Nanobody mutations against an archaeal protein

The target was a molybdopterin dinucleotide-binding domain-containing protein from Archaeoglobi.

Target sequence: MFRLTKLLKFEAFIVVARHSEQEKAVIYLNPEFAKKTGIKEGDVVSVTKDERKVNFRVKILDTAPENGGLIPNSIFASYLTDFENFKSFKAYLEIAEGEESKAEDIIKIIMDRK

Starting nanobody, numbered sequentially along its chain: EVQLLESGGGEVQPGGSLRLSCAASGSTSNFDLSSWYRQAPGKQREWVSTILRSGQKIYAESVKGRFTISRDNAKNTLYLQMSSLRAEDTAVYYCARLGLIRGGGPQWLTYWGQGTLVTVKP

All structures and outcomes here came from computed predictions of the interface, not from measurements of binding.

1. The first trial mutated the binder's arginine 97 to tyrosine, in CDR3, where the arginine only grazed the target's Met111. Predicted binding was essentially unchanged, so the starting design remained the parent sequence. Tyr97 made no lasting contact with the target. The binder's Tyr37 came to rest against Met111, while its Thr110 lost a hydrogen bond to that residue's backbone, changes that may have offset each other.

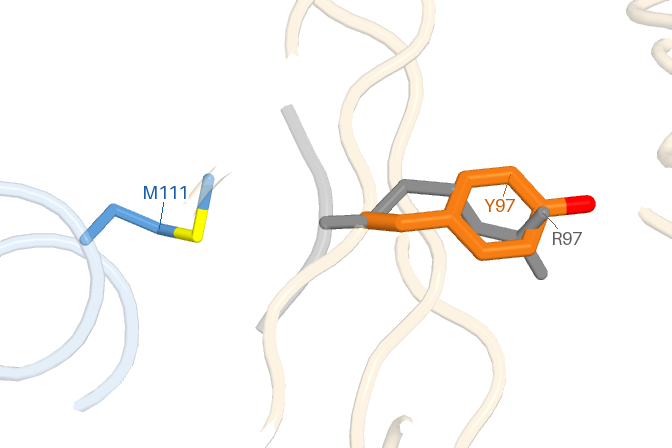
Arginine 97 to tyrosine is shown near target Met111, with the old side chain gray, the new one orange and the target blue. In every panel, a dashed line is a polar contact in that particular model; some don't hold up in repeat predictions, and the text doesn't count them.

2. Two binder mutations came together: leucine 52 to phenylalanine in CDR2 and leucine 98 to isoleucine in CDR3. Leu52 had lain against the target's Ile75, and Leu98 against its Met111. The variant was predicted to bind far worse and was dropped. It could not be placed reliably on the target. Both replacements were hydrophobic, suggesting a problem of shape, but neither could be blamed individually.

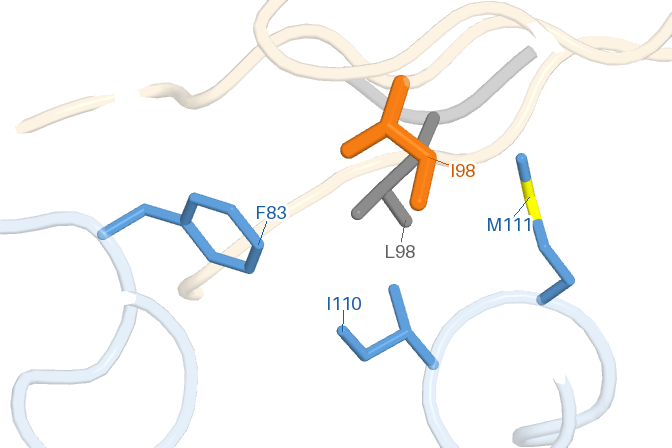
Leucine 98 to isoleucine is shown with target Phe83, Ile110 and Met111.

3. In CDR2, the binder was mutated from threonine 50 to tryptophan, at a position touching Ile107 on a target helix. The result was a far poorer predicted binder, and the parent sequence stood. No dependable binding arrangement emerged, so crowding by the large indole ring was only a plausible explanation.

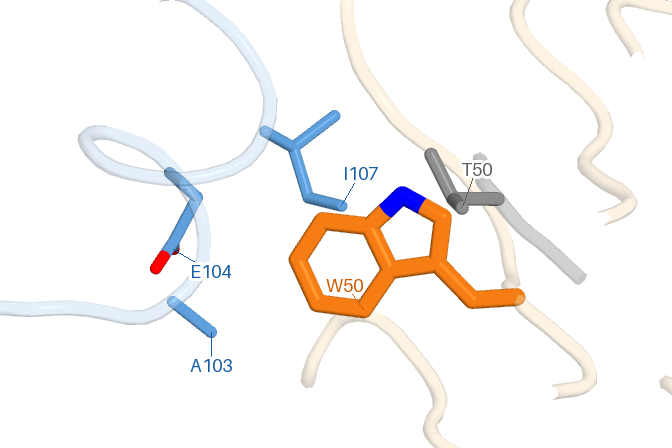
Threonine 50 to tryptophan appears beside target Ala103, Glu104 and Ile107.

4. This trial changed the binder's leucine 33 to tryptophan. The leucine, in CDR1, had sat against a hydrophobic patch formed by the target's Phe83, Ile110 and Met111. The mutant was predicted to bind worse and was not kept. Its position on the target was uncertain; tryptophan may have been too bulky for the space that leucine occupied.

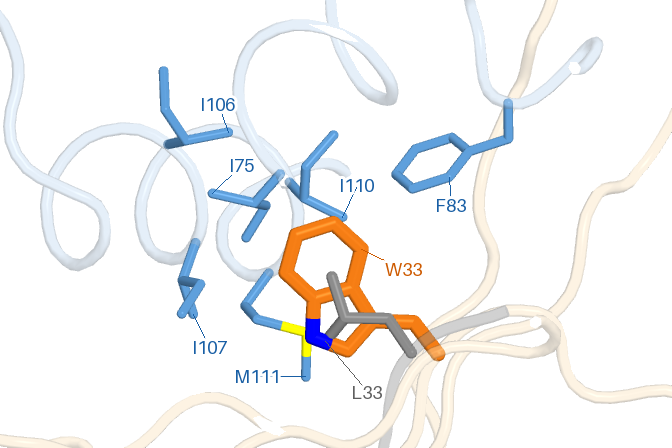
Leucine 33 to tryptophan is drawn among target residues including Phe83, Ile110 and Met111.

5. At the base of CDR3, the mutation was alanine 96 to methionine. The alanine had scarcely reached the target's Met111. This design was a poorer predicted binder, so alanine stayed. The modelled complex was too uncertain to reveal why, although a longer side chain could have disturbed neighboring binder residues.

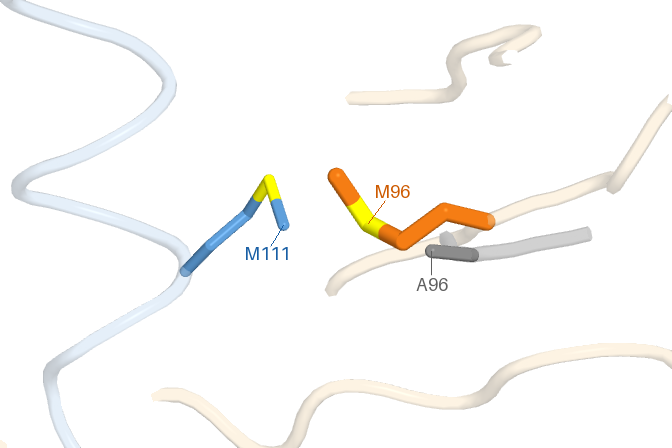
Alanine 96 to methionine is shown next to target Met111.

6. The binder's leucine 33 to valine mutation shortened the side chain that met the target's Phe83, Ile110 and Met111. It was predicted to bind about as well as the parent sequence, which was retained. Val33 still touched Phe83 and Met111 but no longer reached Ile110. Together with trial 4, this suggested that the site accepted modest aliphatic side chains more readily than a large ring.

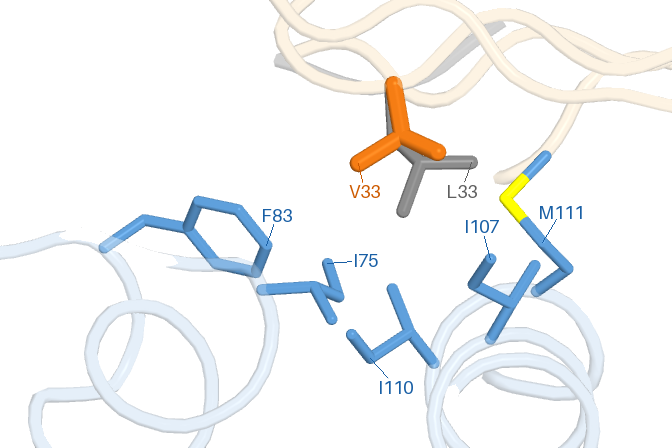
Leucine 33 to valine appears with target Ile75, Phe83, Ile107, Ile110 and Met111.

7. Next came isoleucine 58 to tyrosine, in CDR2, where the isoleucine had contacted the target's Ala103. The variant was predicted to bind far better and became the parent sequence. Tyr58 kept that contact, lay against target Ile75 and hydrogen-bonded to the target backbone at Gln22 and Ile75. Elsewhere, binder Gln56 gained a hydrogen bond to the backbone of target Asn73, while binder Thr110 lost its bond to target Met111. Tyrosine probably suited the site because its ring covered nonpolar surface while its hydroxyl reached exposed backbone groups.

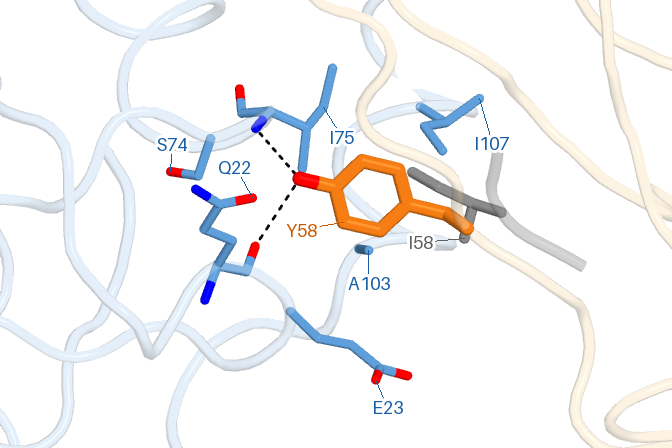
Isoleucine 58 to tyrosine is drawn among target residues including Gln22, Ile75 and Ala103.

8. This trial paired aspartate 32 to phenylalanine, in CDR1, with threonine 50 to tryptophan. The old binder residues had touched the target's Phe83 and Ile107, respectively. The pair made a poorer predicted binder and was discarded. Phe32 stayed on Phe83, and Trp50 met target Glu104, Ile107 and Lys108, but the nanobody shifted and its framework Trp47 lost contact with Glu104 and Ile107. Trp50 may have displaced Trp47, consistent with trial 3, though the effect of Phe32 was not isolated.

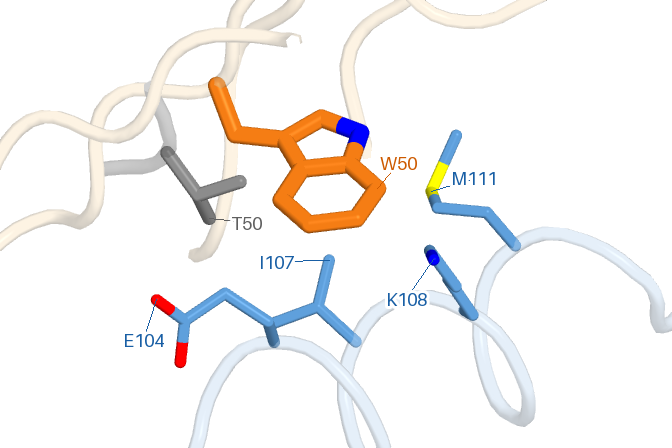
Threonine 50 to tryptophan is shown with target Glu104, Ile107, Lys108 and Met111.

9. The binder's threonine 50 to asparagine mutation put an amide where threonine had rested on target Ile107. It was predicted to bind far worse, and threonine was kept. Asn50 still touched Ile107, but binder Leu33 and Leu98 lost contact with target Ile110 and Met111, respectively, and binder Gln56 lost its hydrogen bond to target Asn73. The more polar side chain, lacking threonine's methyl group, probably matched this hydrophobic surface poorly and loosened the surrounding fit.

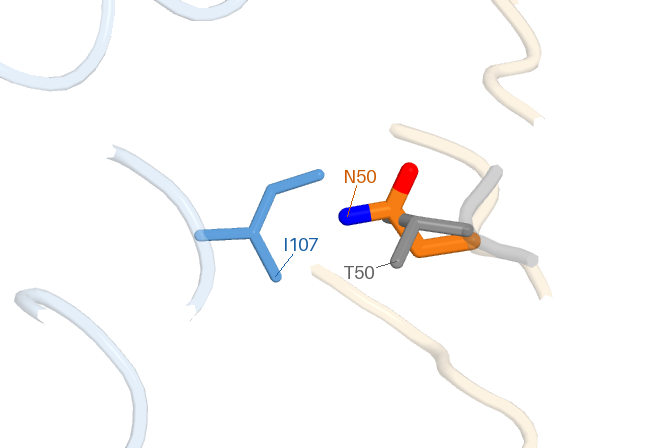
Threonine 50 to asparagine appears beside target Ile107.

10. Threonine 50 to methionine was combined with proline 106 to asparagine in the binder. Thr50 had contacted target Ile107, whereas Pro106, in CDR3, had no consistent partner. The design was a comparable predicted binder, and neither mutation was carried forward. Met50 spread across target Ile75, Ala103 and Ile107, and Asn106 hydrogen-bonded to target Asp82 and Arg113. Among other rearrangements, binder Asp32 left target Phe83 and binder Trp108 left Arg113. Gains and losses may have cancelled, leaving each mutation's own value unknown.

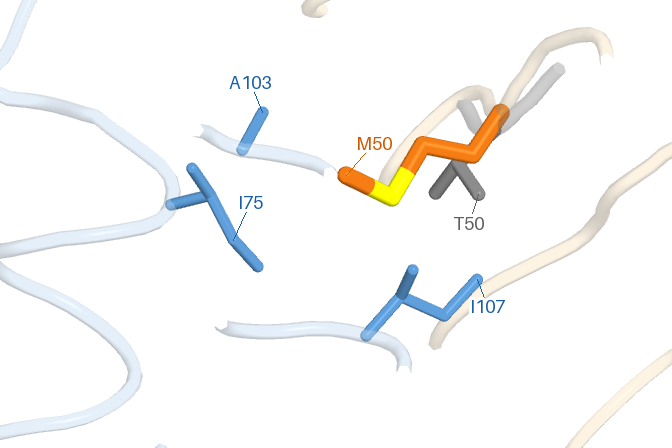
Threonine 50 to methionine is drawn with target Ile75, Ala103 and Ile107.

11. Mutating the binder's leucine 52 to arginine introduced a charge where leucine had leaned on target Ile75. A poorer predicted binder resulted, and the parent sequence was unchanged. Arg52 nevertheless kept touching Ile75 and hydrogen-bonded to the target's Asn73, Ser78 and Ser74 backbone, while binder Trp108 lost contact with target Arg113. The contacts alone did not explain the decline; perhaps the new bonds failed to repay the cost of stripping water from arginine.

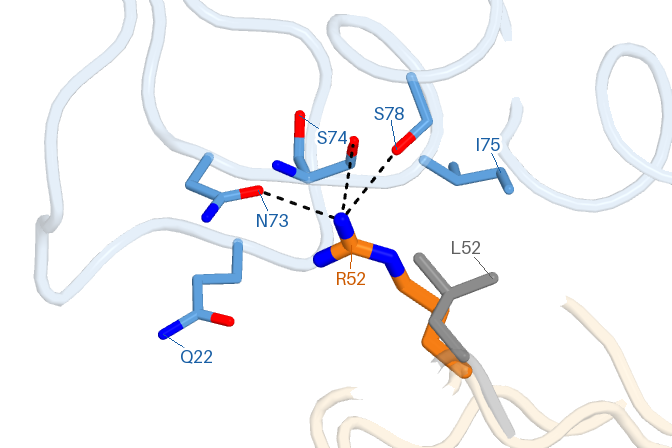
Leucine 52 to arginine is shown with target Gln22, Asn73, Ser74, Ile75 and Ser78.

12. The binder received aspartate 32 to asparagine together with leucine 98 to alanine. Asp32 had lain against target Phe83, and Leu98 against target Met111. This variant was predicted to bind better, and both mutations joined Tyr58 in the parent sequence. Asn32 stayed on Phe83, while Ala98 only brushed Met111. Relative to the previous parent, binder Leu33 gained contact with Met111 and binder Trp108 with target Ile110. Removing a charge beside an aromatic ring may have helped, as may making room for neighbors, but the trial could not separate these effects.

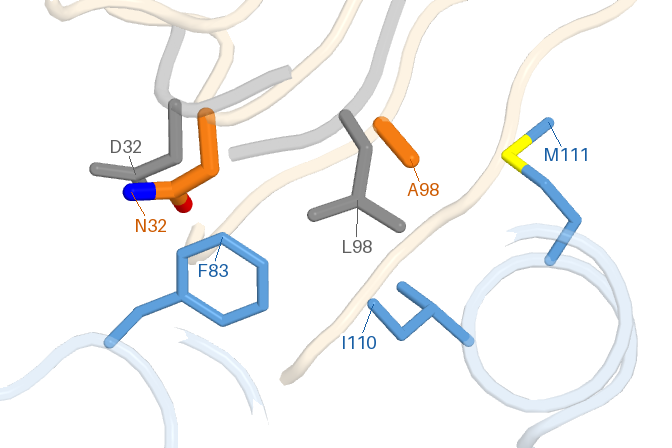
Leucine 98 to alanine and aspartate 32 to asparagine appear with target Phe83, Ile110 and Met111.

13. Within CDR2, glycine 55 to lysine accompanied tyrosine 58 to phenylalanine. Gly55 had made no persistent contact; Tyr58 had touched target Ile75 and Ala103 and bonded to the target backbone at Gln22 and Ile75. The combination was a far poorer predicted binder and was set aside. Phe58 lay against target Ile75, Ala103 and Ile107 without those hydrogen bonds, and Lys55 found no stable partner. The missing hydroxyl was a likely cause, although replacing a flexible glycine could also have strained the loop.

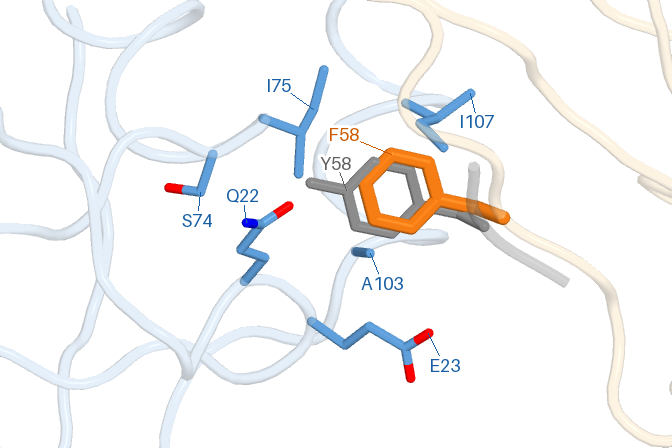
Tyrosine 58 to phenylalanine is drawn among target residues including Gln22, Ile75, Ala103 and Ile107.

14. The mutations here were glutamine 56 to threonine in CDR2 and tryptophan 108 to aspartate in CDR3. Gln56 had hydrogen-bonded to the backbone of target Asn73, and Trp108 had covered target Phe83, Ile110 and Arg113. The design was predicted to bind worse and was not adopted. The nanobody moved, with Thr56 touching target Gln22 and Asp108 forming a salt bridge to Arg113. That charge pair may have been a poor substitute for tryptophan's broad surface, though Thr56 could have contributed.

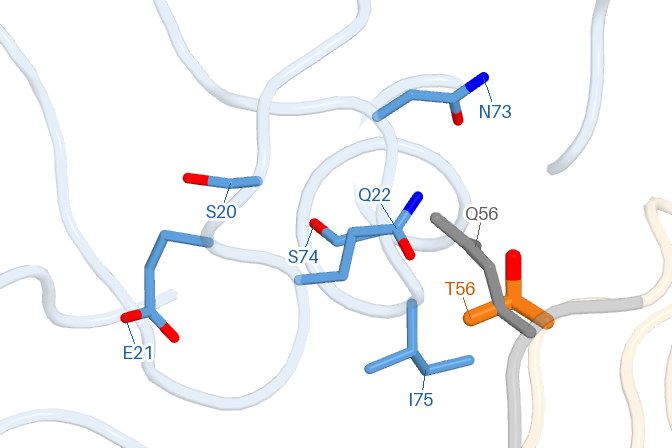
Glutamine 56 to threonine is shown near target residues including Gln22, Asn73 and Ser74.

15. The binder's glutamine 56 to leucine mutation replaced the amide that bonded to the backbone of target Asn73. It gave a better predicted binder, which became the parent sequence. Leu56 gave up the hydrogen bond and settled against Gln22 and Ser74 in the target's loops. Nonpolar contact here was perhaps worth more than a bond for which water could compete.

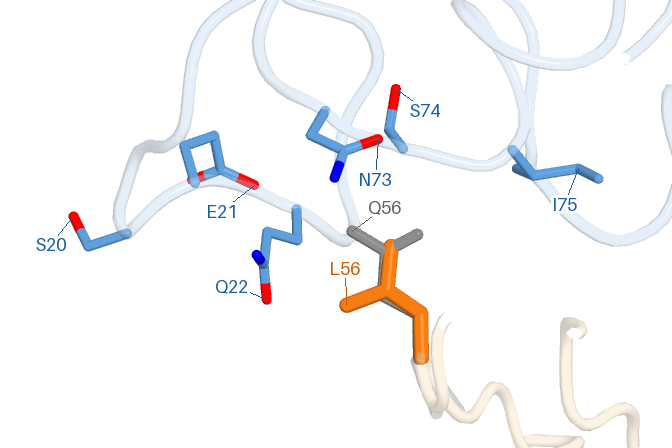
Glutamine 56 to leucine is shown near target residues including Gln22, Asn73 and Ser74.

16. In CDR3, threonine 110 to serine removed a methyl group from a residue resting on target Met111. The variant was predicted to bind about equally well, so the parent sequence stayed. Ser110 hardly reached Met111, but binder Ala98 made fuller contact with it, possibly compensating.

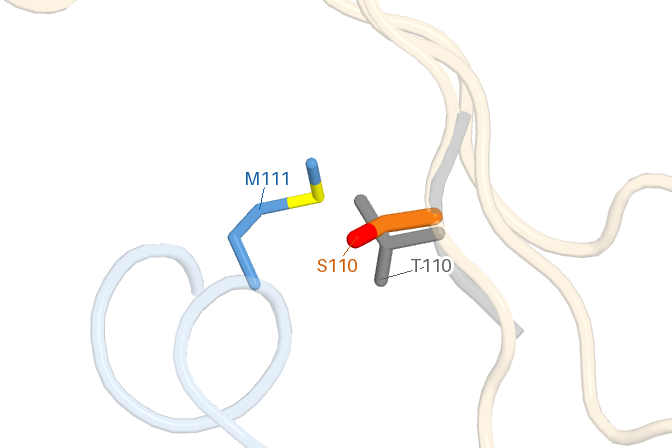
Threonine 110 to serine appears beside target Met111.

The best design overall came from trial 15 and was predicted to bind far better than the start, with a confidently modelled interface. It carried aspartate 32 to asparagine, glutamine 56 to leucine, isoleucine 58 to tyrosine and leucine 98 to alanine.

Final sequence: EVQLLESGGGEVQPGGSLRLSCAASGSTSNFNLSSWYRQAPGKQREWVSTILRSGLKYYAESVKGRFTISRDNAKNTLYLQMSSLRAEDTAVYYCARAGLIRGGGPQWLTYWGQGTLVTVKP

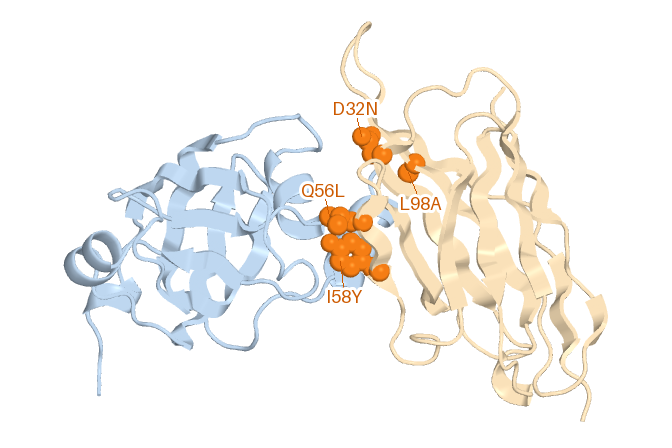
The whole final complex is shown with the target pale blue, the binder pale orange and the side chains that differ from the start as orange spheres.

The predictions favored a binder that covered the target's hydrophobic Ile75, Phe83, Ala103, Ile107, Ile110 and Met111 with side chains of suitable size. The clearest preference was for tyrosine at binder position 58, combining ring contact with hydrogen bonds to the target backbone. Around it, the favored binder residues were leucine at 56 and 52, threonine at 50, and leucine or valine at 33. Neutral Asn32 and small Ala98 were favored as a pair.

The binder's Trp47 and Trp108 supplied broad aromatic contacts, though neither was mutated alone. Salt bridges from binder Lys64 to target Glu23 and from binder Arg102 to target Glu84 also appeared in the final model, but went untested.

In the binder, the predictions argued against tryptophan at 33 or 50, asparagine at 50, arginine at 52 and methionine at 96. Paired mutations also cautioned, less directly, against removing the Tyr58 hydroxyl or the Trp108 ring, or combining Phe52 with Ile98. Extra hydrogen bonds did not reliably improve predicted binding, and seemed most useful when the hydrophobic fit around them was preserved.